Engineer: The target is a bacterial HEAT repeat domain-containing protein: MKTTLSAALICLFLSTPAMSRPLDPAPLDASQFNLGLVGFAGEISPAERHLEAMLRRPEANAVLLSVIDDPRRSPVAKLYALCGLKRMGSGGYEAALVKLRGFEGQVSVMLGDQMFQEDIREAADRIENLECSEGG

The starting nanobody, numbered sequentially along its chain, is: QVQLVESGGGMVQPGGSLRLSCAASGFSISDYGMSWVRRAPGKGPEWVSYITKRGSQQLYADSVKGRFTISRDNAKNTLYLQMNSLKPEDTALYYCARNFFSKRMRKYWGQGTQVTVSS

The two are predicted to dock like this:
């Protein structure tokens, strides 16, 4: 048992996904859907930073598509996922956009230093038109 | 070629009114939410108002709420800002922009139209 642990550690380091944690979309369930520099300090939101980190992983496309289809994920998480799918040039982007345009409800957004409610479908249309461009 | 041209600025006394226009060309405003942004002398840009793509929501900075009204005429491809009860602190260069206010989007603004409120 003791010797197998040492050999398994070397093999695990070479072949195991121990260095790659499962990609977690939960931080996208933020209280606000904010893109770009927001607030007094002009900072990228924690959820957008998490999205940017997710996009560097090869499993990002599949995870973001699952967010779109998971009824337990918030509208904010789904809008961040839509943004990620657009930035990647995902083949699933158009279908995801259509799904979000079918939602009713509002999300909180920041404009300057003030918080507002925006219709989910209007937020999705912002993503489609100018925001979340590929490579940007 | 995308272009936004602001007009309707001028000099008015406190309590006066102005109506700003933003004529768009090279794209249809019907596809976008639209913003008004202003820059007072020596200050950075300040978001003023936003109207959604469908026109279903109009949002205002607290400093102008109740005094300013944003509207759009998609058939004329034109955005408007009706400014009432003007105050000296409203003195600024006013710009229109596509989508939400973003410091990153500064290059999509026109030359602006000057509003000066002084007695």
């Amino acid at each position: 048992m003791k010797t197998t642990l040492s050999a398994a550690l070397i093999c695990l380091f070479l072949s195991t996904p121990a260095m790659s944690r499962p990609l977690d979309p939960a931080p996208l369930d933020a209280s606000q859907f904010n893109l770009g520099l927001v607030g007094f300090a002009g900072e990228i939101s924690p959820a957008e930073r998490h999205l940017e980190a997710m996009l560097r992983r090869p499993e990002a496309n599949a995870v973001l598509l699952s967010v779109i289809d998971d009824p337990r994920r918030s509208p904010v998480a789904k809008l961040y996922a839509l943004c990620g799918l657009k930035r990647m040039g995902s083949g699933g982007y158009e279908a995801a956009l259509v799904k979000l345009r079918g939602f009713e409800g509002q999300v909180s957004v920041m404009l300057g230093d003030q918080m507002f409610q925006e219709d989910i479908r209007e937020a999705a249309d912002r993503i489609e038109n100018l925001e979340c461009s590929e490579g940007g | 070629q995308v272009q936004l041209v602001e007009s309707g600025g001028g000099m008015v006394q406190p309590g006066g009114s102005l109506r700003l226009s933003c004529a768009a060309s090279g794209f249809s405003i019907s596809d976008y939410g639209m913003s008004w942004v202003r820059r007072a002398p020596g200050k950075g840009p300040e978001w003023v108002s936003y109207i959604t793509k469908r026109g279903s929501q109009q949002l205002y900075a607290d400093s102008v709420k109740g005094r300013f009204t944003i509207s759009r005429d998609n058939a004329k491809n034109t955005l408007y800002l009706q400014m009432n009860s003007l105050k000296p602190e409203d003195t600024a260069l006013y710009y229109c922009a596509r989508n939400f206010f973003s410091k990153r989007m500064r290059k999509y603004w026109g030359q602006g139209t000057q509003v000066t409120v002084s007695s």

Analyst: All structures and effects here come from prediction rather than measurement, so real binding may differ.

Engineer: Tell me what Tyr32His/Arg98Tyr/Phe100Ile does to affinity.

Analyst: It lowers predicted affinity, so the starting design stays the parent. There, binder Tyr32 and Arg98 rest against target Leu130, and binder Phe100 against target Val109, Leu111, Glu118 and Arg126. The mutant cannot be placed reliably, and the swaps' effects cannot be separated.

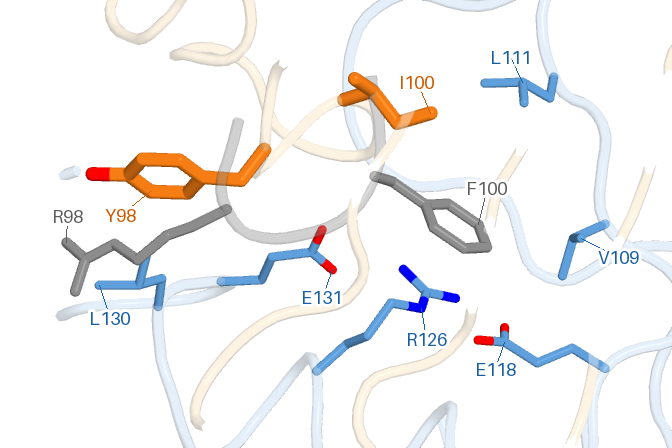
Phe100Ile and Arg98Tyr near target Val109, Leu111, Arg126 and Leu130, with old side chains gray, new ones orange and target residues blue. Only one of the repeated predictions is pictured each time, with dashes for its possible hydrogen bonds; the description keeps to bonds found in a majority of the models.

Engineer: Does the binder attach better after Leu59Trp?

Analyst: Yes, far better in the prediction, and this becomes the parent. The CDR2 leucine covers target Leu111 and Phe116; tryptophan also reaches Val109 and Glu118. Its broad ring probably covers these largely hydrophobic strands more fully. Hydrogen bonds also appear from binder Ser56 to target Asp119, and from binder Tyr60 and Asp62 to target Gln114.

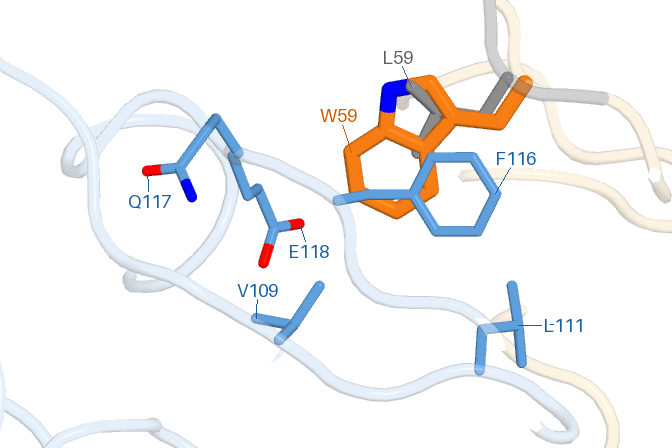
Leu59Trp beside target Val109, Leu111, Phe116 and Glu118.

Engineer: Does Ile29Val/Gly55Ser make it a weaker binder?

Analyst: No, a stronger one is predicted, and both swaps carry forward. Before and after, binder position 29 has no lasting target contact and position 55 only grazes target Glu122. Binder Gln57 gains packing against target Asp119, but the contacts don't clearly explain the improvement.

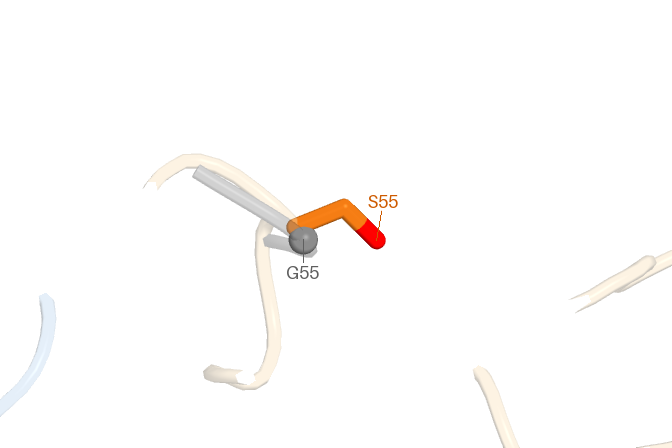
Gly55Ser, with no target residue close enough to draw.

Engineer: What happens if we go with Tyr50Ala/Asn99Ser/Lys103Gln?

Analyst: Modelled binding weakens, so the parent stays. Alanine nearly loses the tyrosine's contact with target Leu111, serine replaces a hydrogen bond to target Glu131 with packing, and glutamine settles against target Leu37. Binder Trp59 also loses target Val109. These losses may outweigh new salt bridges from binder Arg104 to target Glu48 and Glu52.

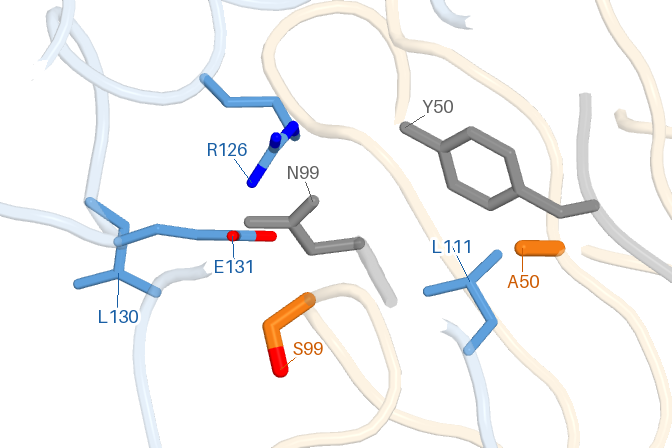
Asn99Ser and Tyr50Ala near target Leu111 and Glu131.

Engineer: Suppose Arg54Ile/Phe101Trp were introduced. What would happen?

Analyst: Binding is expected to weaken greatly. Isoleucine keeps the contacts with target Glu122 but cannot replace arginine's salt bridge to Asp125, and binder Lys53 loses its own bridge there. Either ring at binder position 101 merely brushes target Leu111. Lost charge pairing is a plausible cause, though neither swap is isolated.

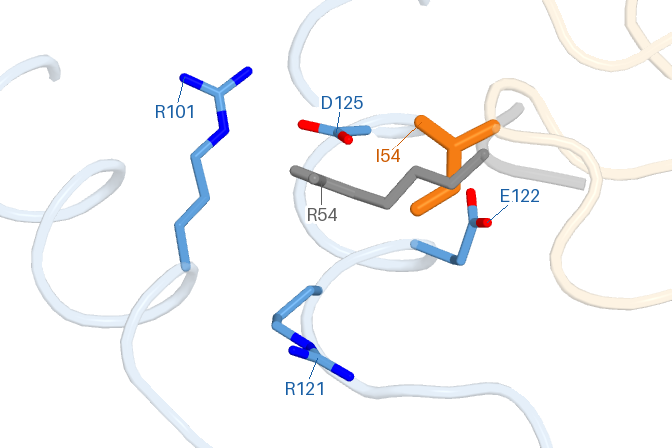
Arg54Ile among target Arg101, Arg121, Glu122 and Asp125.

Engineer: What does Thr52Asp/Lys53Arg/Arg98Asn do to affinity?

Analyst: It sharply lowers computed affinity, leaving no dependable pose. The parent's Thr52 hydrogen-bonds to target Glu122, its Lys53 pairs with target Asp125, and its Arg98 lies against target Leu130. Aspartate might repel that glutamate, but the other swaps could contribute.

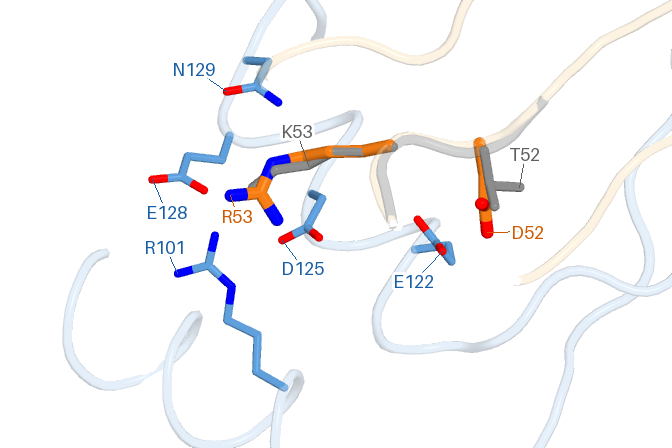
Lys53Arg and Thr52Asp, laid onto the parent's pose, near target Glu122 and Asp125.

Engineer: Could you say whether it attaches better after Arg54Tyr?

Analyst: It attaches less well in the prediction. Tyrosine lies against target Arg121, Glu122 and Asp125, but the salt bridge to Asp125 becomes a hydrogen bond, and binder Gln57 loses contacts with target Gln117 and Glu118. Positive charge seems worth more here than added packing, even with target Arg101 nearby.

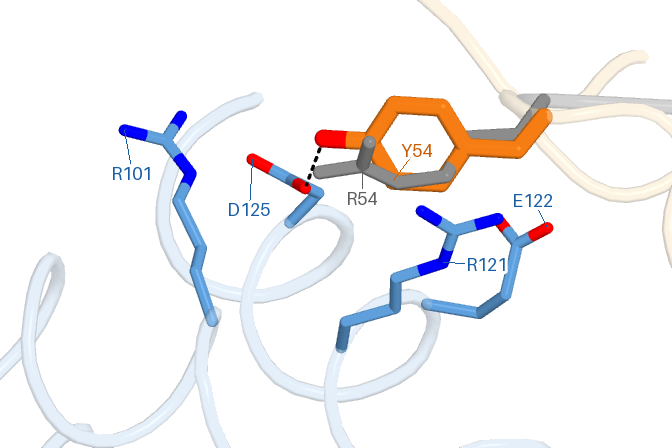
Arg54Tyr beside target Arg121, Glu122 and Asp125.

Engineer: Does Trp59Phe/Asn99Gly/Arg104His weaken the binder?

Analyst: No, predicted binding strengthens, making this the parent. Phenylalanine keeps an aromatic ring on target Leu111, Phe116 and Glu118, exchanging Val109 for Gln117. In CDR3, glycine gives up the hydrogen bond to target Glu131, while histidine meets target loop residues Leu37 and Gly42, where arginine had no stable contact. No single swap can take the credit.

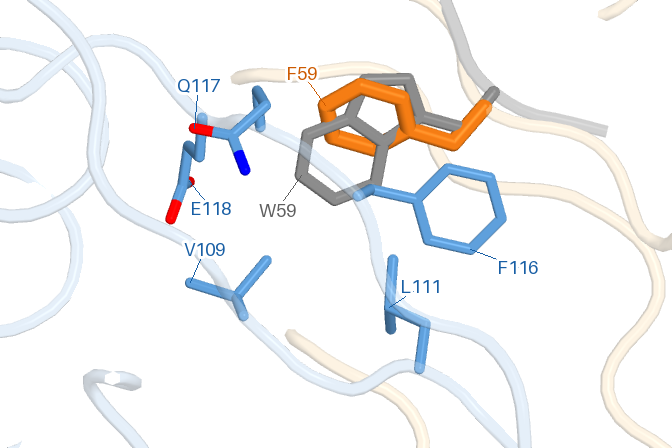
Trp59Phe near target Val109, Leu111, Phe116, Gln117 and Glu118.

Engineer: What happens with Arg54Ser/Gln57Ile/Phe59Leu?

Analyst: Modelled binding gets much weaker, and the mutant's placement is uncertain. The swaps remove the charge that pairs with target Asp125, the amide that bonds to the backbone of target Gln117 and Asp119, and the ring over target Leu111 and Phe116. Any of these could matter.

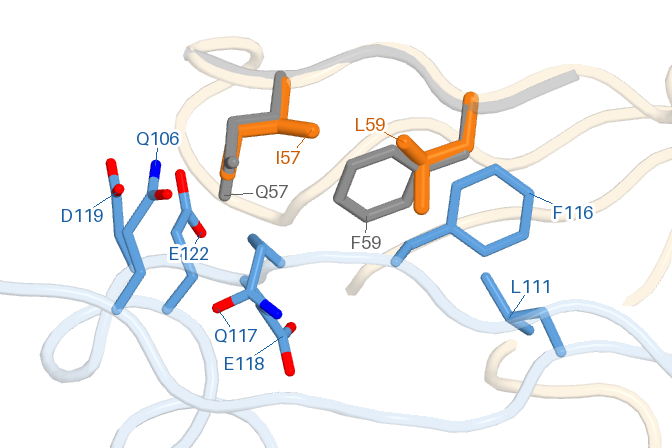
Gln57Ile and Phe59Leu, laid onto the parent's pose, near target Leu111, Phe116, Gln117 and Asp119.

Engineer: Suppose Gln57Tyr were introduced alone?

Analyst: Binding would be expected to fall steeply. The parent's glutamine hydrogen-bonds to the target strand's backbone while lying along its Glu118 and Asp119. A bulky, rigid tyrosine probably cannot reproduce that fit, though there is no trustworthy pose to show it.

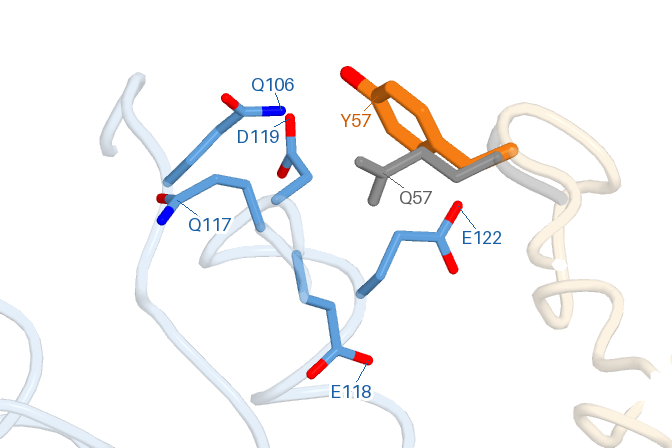
Gln57Tyr beside target Gln117, Glu118 and Asp119.

Engineer: Tell me what Tyr50Ile/Gln57Lys does to affinity.

Analyst: It lowers predicted affinity greatly, with no clear docking. Isoleucine removes the ring resting on target Leu111. Lysine is flexible like glutamine but cannot accept hydrogen bonds, so it may suit the target backbone poorly. That fits a preference for glutamine without isolating it.

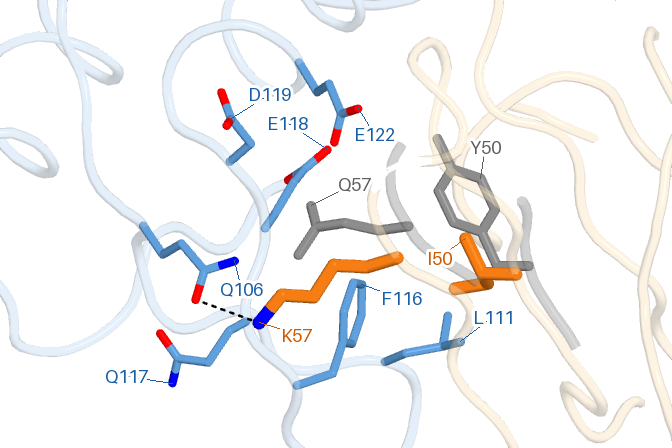
Gln57Lys and Tyr50Ile near target Leu111, Gln117 and Asp119.

Engineer: Does the binder attach better after Thr52Tyr?

Analyst: No, it is predicted to attach far less well. The small threonine tucks against target Glu122 and hydrogen-bonds to it. Tyrosine carries its hydroxyl much farther out and may crowd the site, although the mutant's arrangement is unresolved.

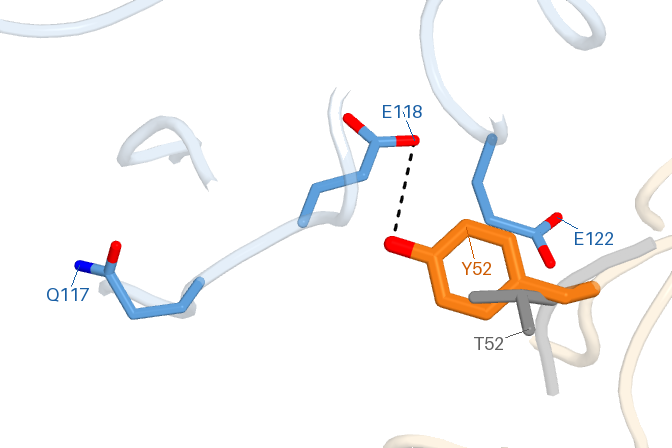
Thr52Tyr beside target Gln117, Glu118 and Glu122.

Engineer: Does Tyr50Lys/Arg54Tyr/Lys103Val make it weaker?

Analyst: Yes, far weaker as modelled, with no reliable placement. Lysine would put a charge by hydrophobic target Leu111, and tyrosine forfeits the salt bridge to target Asp125. The parent's Lys103 only skims target Gly39 and Phe40, but each swap's share is unknown.

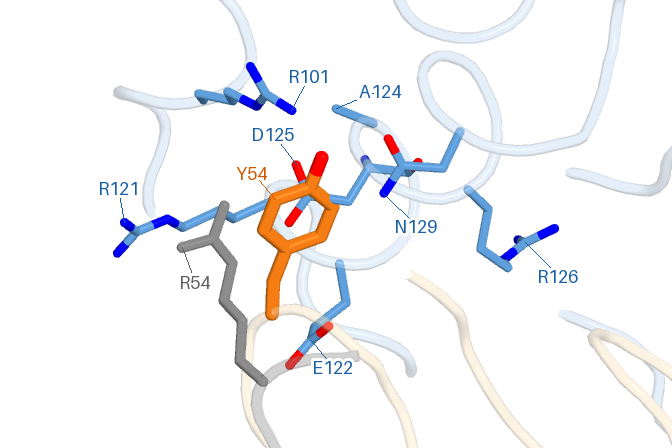
Arg54Tyr, laid onto the parent's pose, near target Arg121, Glu122 and Asp125.

Engineer: What if we go with Arg54Tyr/Arg98Trp?

Analyst: Computed binding weakens. Tyrosine again trades the salt bridge to target Asp125 for a hydrogen bond and packing, while tryptophan leans on target Leu130 as arginine does. The result resembles Arg54Tyr alone, suggesting tryptophan doesn't compensate.

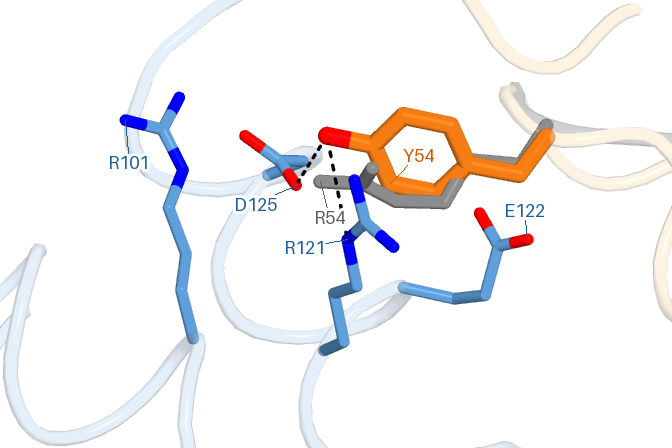
Arg54Tyr among target Arg101, Arg121, Glu122 and Asp125.

Engineer: Suppose Tyr50Trp/Arg98Pro/Tyr108Lys were introduced?

Analyst: Predicted binding would drop sharply. Tryptophan contacts target Glu118 and Arg126 instead of Leu111, and binder Phe59 loses target Glu118. Proline hardly reaches target Leu130 and might distort the base of CDR3. Binder position 108 has no persistent contact either way. Poorer coverage of the target leucines may contribute.

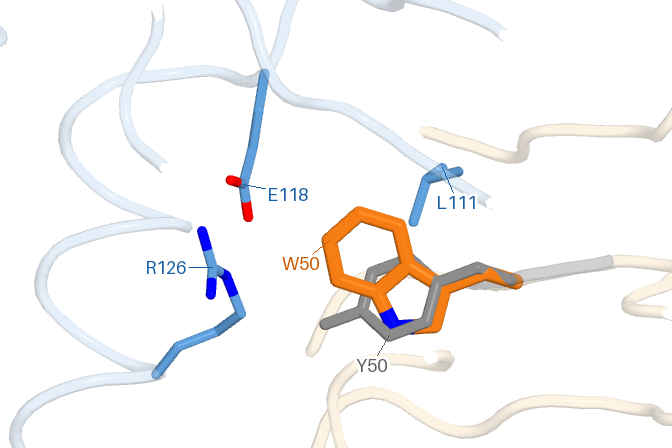
Tyr50Trp near target Leu111, Glu118 and Arg126.

Engineer: What does Tyr32Ser/Thr52Tyr/His104Lys do to affinity?

Analyst: It greatly lowers expected affinity. Serine loses most packing on target Asn129 and Leu130, the new tyrosine hydrogen-bonds to target Glu118 instead of Glu122, and lysine keeps target Leu37 but loses Gly42. Binder Tyr50 and Lys53 also shed contacts, suggesting a wider disturbance of CDR2.

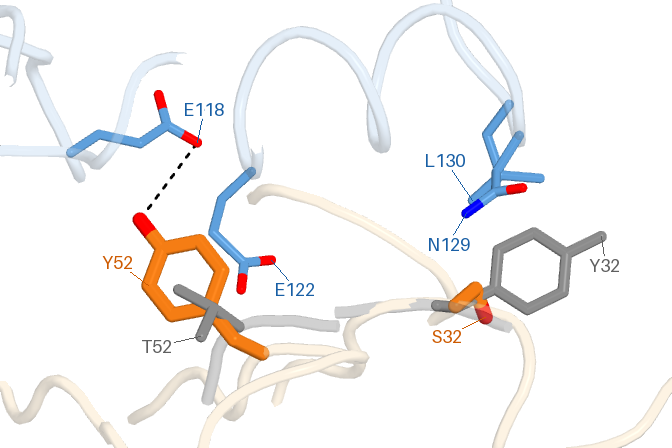
Thr52Tyr and Tyr32Ser near target Glu118, Glu122, Asn129 and Leu130.

Engineer: Which design ranks highest overall?

Analyst: The parent carrying Ile29Val/Gly55Ser/Leu59Phe/Asn99Gly/Arg104His, predicted to bind far better than the start: QVQLVESGGGMVQPGGSLRLSCAASGFSVSDYGMSWVRRAPGKGPEWVSYITKRSSQQFYADSVKGRFTISRDNAKNTLYLQMNSLKPEDTALYYCARGFFSKHMRKYWGQGTQVTVSS

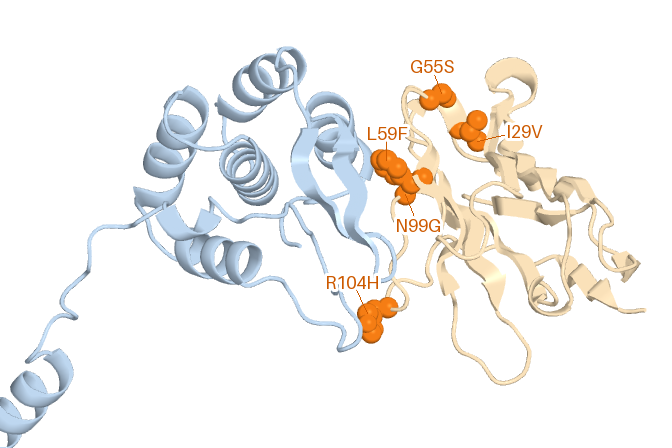
The final complex, with the target pale blue, the binder pale orange and side chains differing from the start as orange spheres.

Engineer: What does this target want from a binder?

Analyst: The predictions favor aromatic cover for the target strands around Leu111 and Phe116: phenylalanine or tryptophan at binder position 59, alongside Trp47, Tyr50 and Phe100. They also favor a precise polar fit in CDR2, with Gln57 bonding to the target backbone, small Thr52 and Ser56 hydroxyls meeting target Glu122, and positive Lys53 and Arg54 pairing with target Asp125. Binder Tyr32 and Arg98 cover target Leu130, and binder His104 reaches target Leu37 and Gly42, though their individual value is less certain.

They disfavor tyrosine at binder positions 52 and 57 and neutral replacements for Arg54. Every mutant replacing Tyr50 also fares worse, although always in company with other swaps.